# Editing a nanobody against a bacterial 4a-hydroxytetrahydrobiopterin dehydratase

The target is a bacterial 4a-hydroxytetrahydrobiopterin dehydratase. The nanobody's site on it is largely helical, with contributions from strands and loops, and mixes hydrophobic and charged residues.

Target sequence: MARNTKALSDSQIKKLAPTWRVKKKQLYKKFIFSNFSDALGFIVQIGVEAERLDHHPTIHNTYNKVEIYLSTHSINGLSTLDIKLADNIDNI

Starting nanobody: QVQLQESGGGLVQPGGSLRLSCAASGFTFSDYKMSWVRQAPGEGREWVSSINRNGRWKYYADSVKGRFTIARDNVKNTLYLLMDSLKSDDTAVYYCARMNTLLLSWSWGQGTQVTVSS

The two are predicted to dock like this:
Amino acid sequence: MARNTKALSDSQIKKLAPTWRVKKKQLYKKFIFSNFSDALGFIVQIGVEAERLDHHPTIHNTYNKVEIYLSTHSINGLSTLDIKLADNIDNI
Amino acid sequence: QVQLQESGGGLVQPGGSLRLSCAASGFTFSDYKMSWVRQAPGEGREWVSSINRNGRWKYYADSVKGRFTIARDNVKNTLYLLMDSLKSDDTAVYYCARMNTLLLSWSWGQGTQVTVSS
């Protein structure tokens, strides 16, 4: 499996993940659901996507709110894996 | 081969409306998030709006929120951008776009010109 561990520039990130915000060297997005069950279902689907990539997010959930943080710890920044996971999450 | 063809642009007065369409082929349209980007003369590309594969999540740049509406028809493999309350700052070539996560690049069509002029 090909791997890209180099840090992406801010310009590249803005072009590749425009719906996500950069926050403290992480990609961030907040999702709001109608109820808790829908939020939990979304989190489970994120788990499937994370396992496919062997790349895992930080997830904060309060009731119907899910906040997601993506980063690549080994480079202390953002890599193509963060972009791929962000795109997969957007397509849930 | 990803193919995207935009249409529906034209000349319109400020305050007017346009509906852009994008016909998609060469990939399973319903599996992909789709986006609109625009490019004004002499400027770089500006992301405008995105919609996830089933239309559940819609996103807009701050400059167009409340005026533009993104939509998709997964039966007809078509992406739409309904533009209301158009301003001169909206003048640009509008591109339908899909990100290629393997290449980390955007695929887009030839674009459709929108000109807002009094």

Every structure and outcome here comes from computation, and none has been measured. Residues are numbered sequentially along each chain, without an antibody numbering scheme.

In the starting model, the binder's CDR1 loop faces target Asp87, Asp90 and Asn91. CDR2 lies against target Phe31, Phe33 and the C-terminal Ile92, while CDR3 reaches target Lys15, Leu16, Thr80 and Ile83. Each step is compared with the reference, the best design so far.

## Step 1: S105L

Binder Ser105, in CDR3, only grazes target Leu16. With leucine here, the design is a poorer predicted binder. The variant has no reliable pose, and so marginal a contact does not explain the loss. Serine stays.

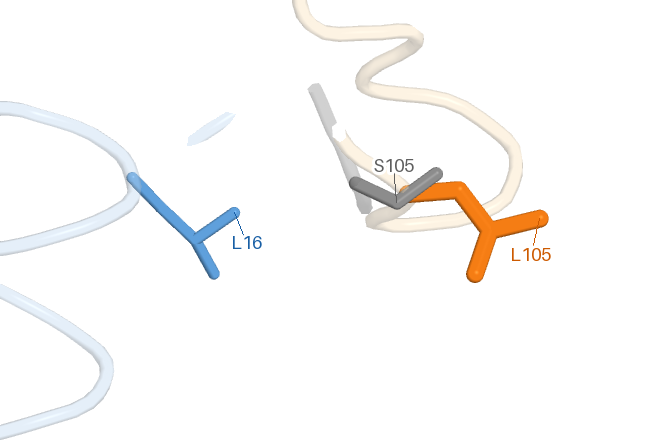
S105L beside target Leu16, with the old side chain in gray, the new one in orange and target residues in blue. These views use one predicted model apiece and draw its polar contacts as dashes; the text goes by what most predictions agree on, which may be fewer bonds.

## Step 2: L104W

Binder Leu104, also in CDR3, rests against target Leu16, Thr80 and Ile83. The predicted effect of tryptophan is strongly negative. The complex cannot be modelled with confidence, but the bulky indole may not fit a patch that accommodates leucine. The edit is dropped.

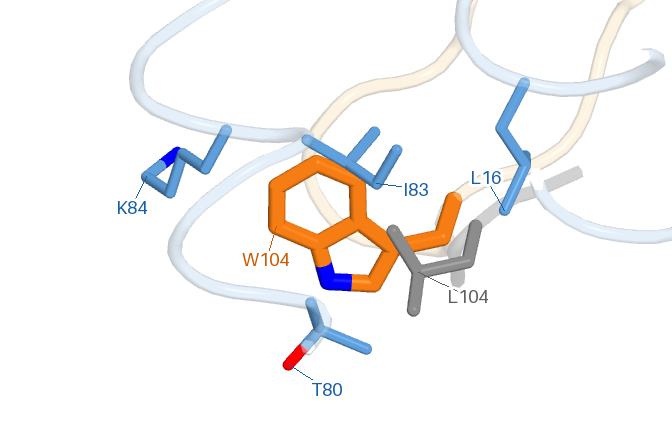
L104W among target Leu16, Thr80, Ile83 and Lys84.

## Step 3: W57A

In CDR2, binder Trp57 lies against target Phe31 and Phe33. Cutting it back to alanine gives a far poorer predicted binder. The new pose is uncertain; a methyl group is presumably too short to cover this aromatic surface. The reference is unchanged.

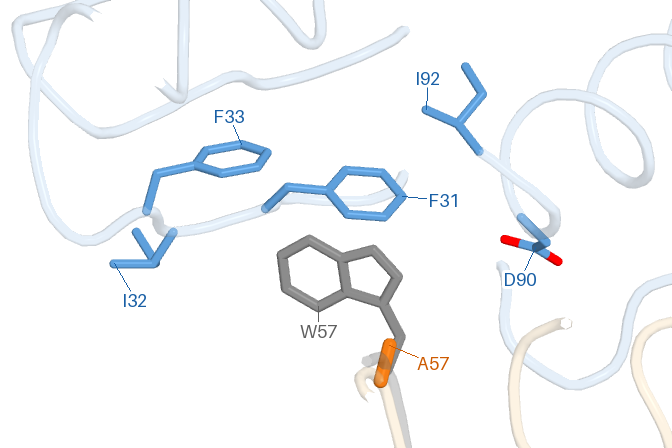
W57A, laid onto the reference pose, with target Phe31, Ile32, Phe33, Asp90 and Ile92.

## Step 4: W57L+Y59T+L104T

These edits shrink binder Trp57, which meets target Phe31 and Phe33; binder Tyr59, which covers target Thr19 and Lys29; and binder Leu104, on the target's Leu16 patch. Together their predicted effect is strongly negative, and none is kept. No dependable pose emerges. Reduced packing across CDR2 and CDR3 is a plausible cause, though no single edit can be blamed.

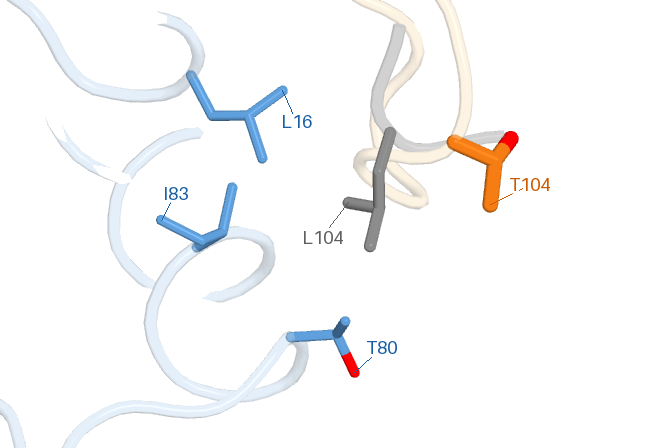
L104T from the combined variant, laid onto the reference pose, with target Leu16, Thr80 and Ile83.

## Step 5: L104N

Asparagine puts a polar amide of similar size where binder Leu104 meets target Leu16, Thr80 and Ile83. The result is a much poorer predicted binder, with no trustworthy pose. Burying an amide against a mostly nonpolar surface probably costs hydrogen bonds to water without replacing them. Taken with L104W, this suggests that both size and hydrophobicity matter, and leucine remains.

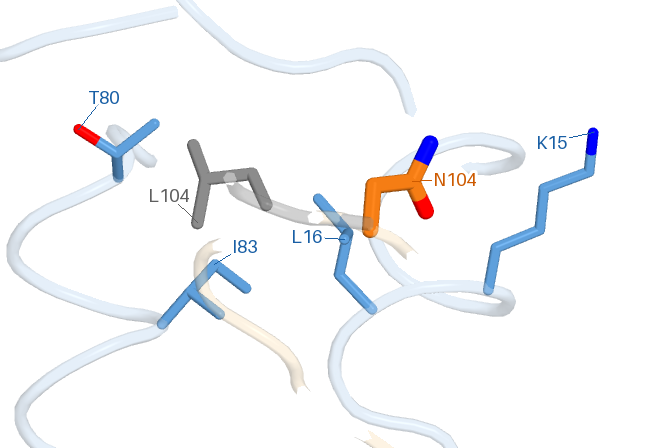
L104N with target Lys15, Leu16, Thr80 and Ile83.

## Step 6: R53Y

Binder Arg53, in CDR2, leans on target Asn91 and hydrogen-bonds to its backbone. Tyrosine makes the design a better predicted binder, and R53Y enters the reference.

Tyr53 still lies against target Asn91, with a backbone hydrogen bond to it, and binder Asp31 gains a backbone hydrogen bond to the same residue. The ring, less flexible than arginine, may help seat CDR1 and CDR2 around the end of the target helix.

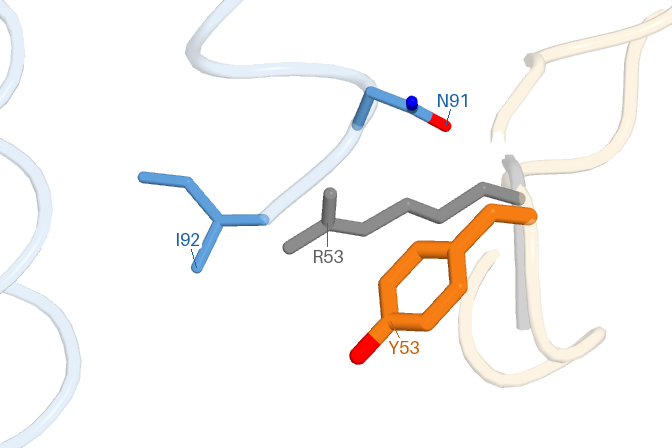
R53Y beside target Asn91 and Ile92.

## Step 7: K33A

Binder Lys33, in CDR1, forms salt bridges with target Asp87 and Asp90, lies along Asp90 and Asn91, and has a backbone hydrogen bond to Asn91. The alanine variant is a far poorer predicted binder and is set aside. Its placement is unreliable, but alanine has neither the reach nor the charge to pair with the aspartates, which likely explains the loss.

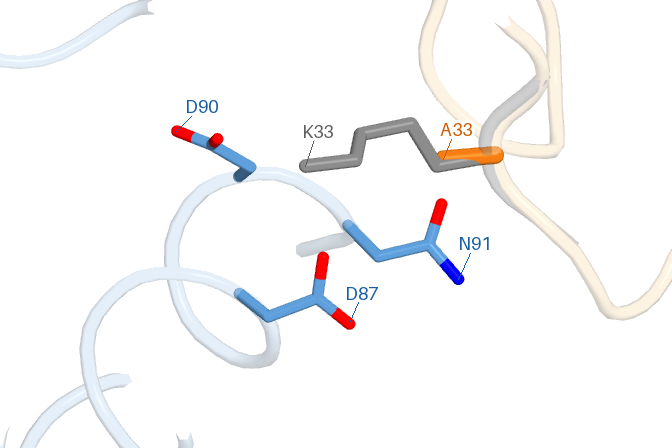
K33A, laid onto the reference pose, with target Asp87, Asp90 and Asn91.

## Step 8: W57R

Arginine replaces binder Trp57, the CDR2 ring that contacts target Phe31 and Phe33. The predicted effect is positive, so the reference now carries R53Y+W57R.

Arg57 reaches target Phe42 and hydrogen-bonds to the backbone of target Ile92. Elsewhere, binder Asn52 now nestles against target Asn91, and binder Tyr59 hydrogen-bonds to the backbone of target Asp90. Arginine seems to suit this position because its long chain preserves some packing while its tip can donate hydrogen bonds.

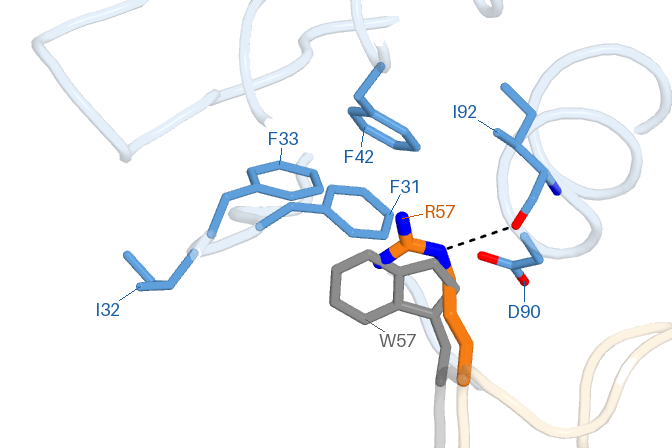
W57R with target Phe31, Ile32, Phe33, Phe42, Asp90 and Ile92.

## Step 9: D31K

This edit reverses the charge of binder Asp31, a CDR1 residue linked to target Asn91 by a backbone hydrogen bond. The predicted effect is about neutral, and the reference stands. Lys31 makes the same bond, which suggests that the contact depends little on the side chain.

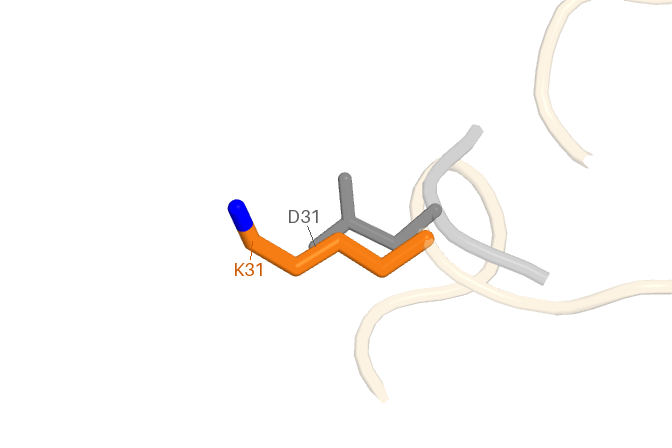
D31K, with no target residue near enough to be drawn.

## Step 10: Y53T+R57S+Y59N

Three CDR2 side chains become small and polar. Binder Tyr53 contacts target Asn91, binder Arg57 engages target Phe42 and Ile92, and binder Tyr59 spans target Thr19, Lys29 and Asp90. The combination is a much poorer predicted binder and is discarded. With no reliable pose, the likely reading is that the shorter residues lose packing and hydrogen bonds, in shares that cannot be separated.

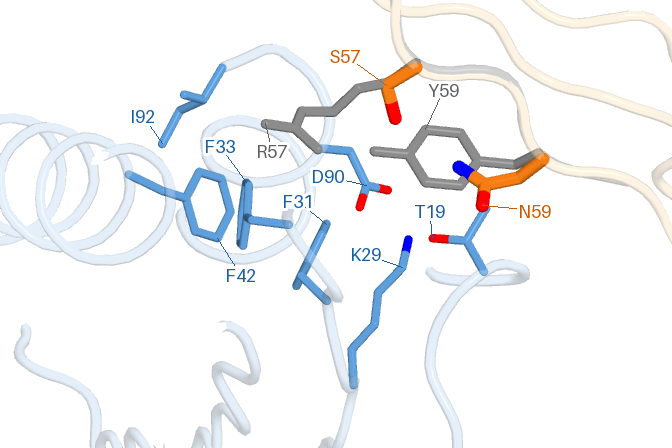
Y59N and R57S, laid onto the reference pose, with target residues including Thr19, Lys29, Phe42, Asp90 and Ile92.

## Step 11: K33M

Methionine is nearly as long as binder Lys33, the partner of target Asp87 and Asp90, but is uncharged. Its predicted effect is strongly negative. Met33 still lies against target Asp90 and Asn91 and retains the backbone hydrogen bond, yet the salt bridges are gone. This points to the positive charge as the main contribution of lysine, which stays.

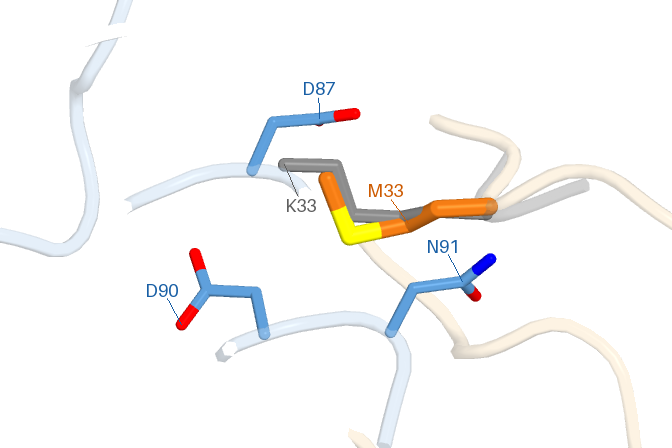
K33M facing target Asp87, Asp90 and Asn91.

## Step 12: D31K+R56G+M99L

Binder Asp31 has its backbone hydrogen bond to target Asn91. Binder Arg56, in CDR2, has no persistent target contact in the reference, and binder Met99, in CDR3, touches target Leu16 and Asp87. The variant is a better predicted binder, and all three edits join the reference.

Lys31 and Leu99 keep their predecessors' contacts, Gly56 makes no lasting one, and binder Thr101 gains packing against target Lys84. Since D31K alone changes little, glycine may relax the CDR2 turn or leucine may settle CDR3, but neither edit is tested separately.

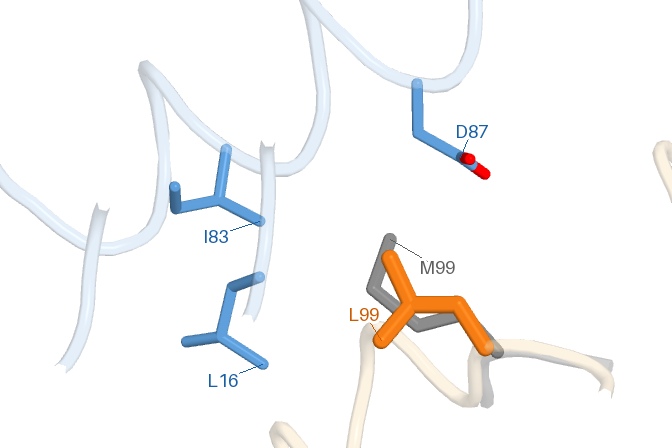
M99L with target Leu16, Ile83 and Asp87.

## Step 13: Y32L+R57E+S105R

Binder Tyr32 in CDR1 and Ser105 in CDR3 merely brush target Asn91 and Leu16, respectively. Binder Arg57 now lies against target Phe33 and Phe42 and bonds to the Ile92 backbone. The predicted effect of editing all three is strongly negative, so the reference holds. The pose is unresolved. Glutamate cannot donate hydrogen bonds as arginine does and may be repelled by target Asp90, although the other edits could also contribute.

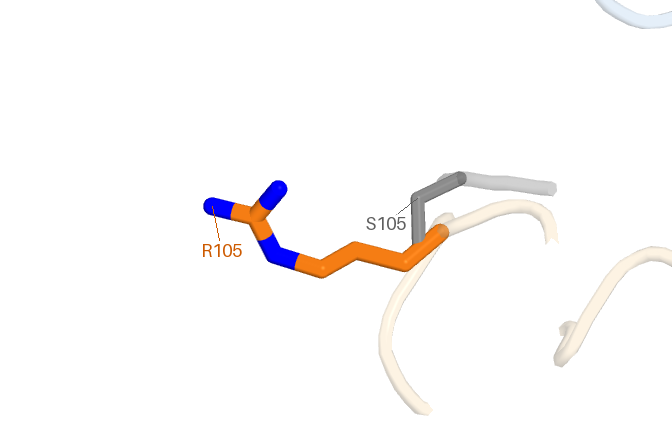
S105R, laid onto the reference pose, with no target residue close enough to show.

## Step 14: W106D

Binder Trp106, in CDR3, hydrogen-bonds to the backbone of target Lys15. Aspartate yields a far poorer predicted binder and is not kept. No convincing pose is found. The loss of the indole's hydrogen-bond donor, its bulk or both may be responsible, and a negative charge near the target lysine evidently does not compensate.

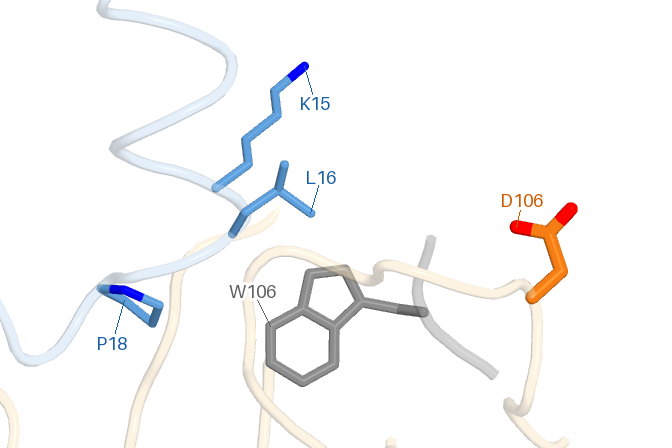
W106D, laid onto the reference pose, with target Lys15, Leu16 and Pro18.

## Step 15: K33Y

Tyrosine places an aromatic ring where binder Lys33 pairs with target Asp87 and Asp90. This design is a much poorer predicted binder, and lysine is retained. The new contacts are uncertain, but like alanine and methionine, tyrosine lacks the charge that these aspartates appear to need.

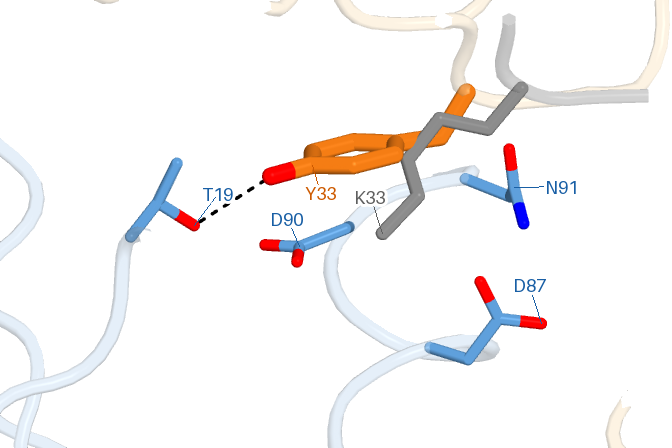
K33Y, laid onto the reference pose, with target Thr19, Asp87, Asp90 and Asn91.

## Step 16: R57Y

An aromatic residue replaces binder Arg57, which contacts target Phe33, Phe42 and the Ile92 backbone. The predicted effect is strongly negative, and arginine stays. The variant cannot be placed reliably. A rigid phenol may reproduce neither arginine's reach to that backbone nor tryptophan's broad packing.

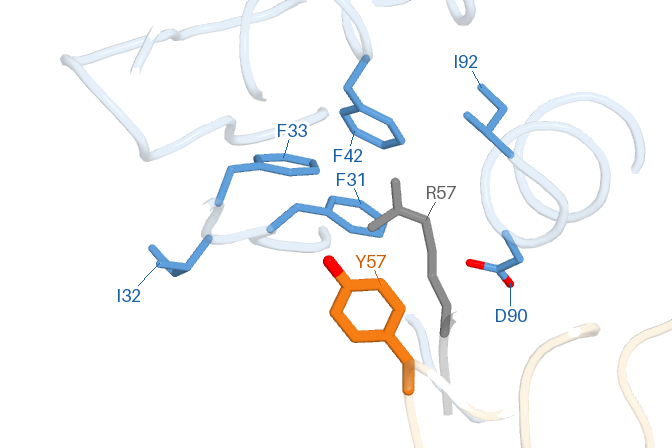
R57Y with target Phe31, Ile32, Phe33, Phe42, Asp90 and Ile92.

## The resulting design: D31K+R53Y+R56G+W57R+M99L

The best design of the series comes from step 12. It is a far better predicted binder than the start, and its interface is modelled with confidence.

Final nanobody: QVQLQESGGGLVQPGGSLRLSCAASGFTFSKYKMSWVRQAPGEGREWVSSINYNGGRKYYADSVKGRFTIARDNVKNTLYLLMDSLKSDDTAVYYCARLNTLLLSWSWGQGTQVTVSS

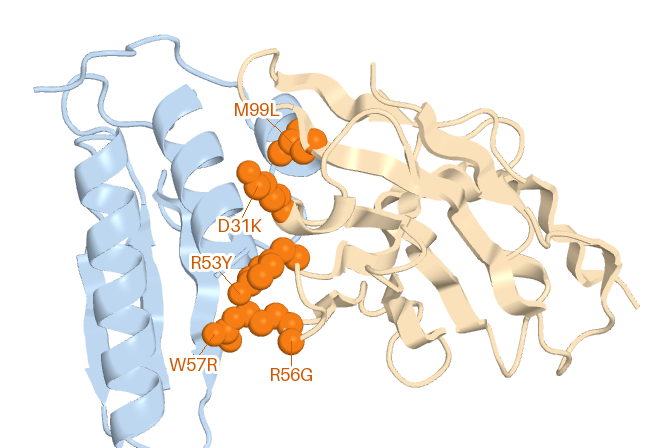
The whole final complex, with the target in pale blue, the binder in pale orange and side chains that differ from the start as orange spheres.

## What this target wants from a binder

The predictions favor a positive charge at binder position 33, where lysine pairs with target Asp87 and Asp90, and a medium-sized hydrophobic residue at position 104, where leucine meets target Leu16 and Thr80. In CDR2 they favor arginine at 57, combining packing with a hydrogen bond to target Ile92, and tyrosine at 53 against target Asn91. Tryptophan is preferred to aspartate at binder position 106.

Binder Trp47, a framework residue lying on target Pro18 and Thr19, completes the modelled interface along with binder Asn52, Tyr59, Leu99 and Thr101, though none of these is varied alone. Binder position 31 accepts either charge.

The predictions argue against neutral residues at binder position 33, bulky or polar ones at 104, alanine or tyrosine at 57, leucine at 105, and shortening several contact side chains at once.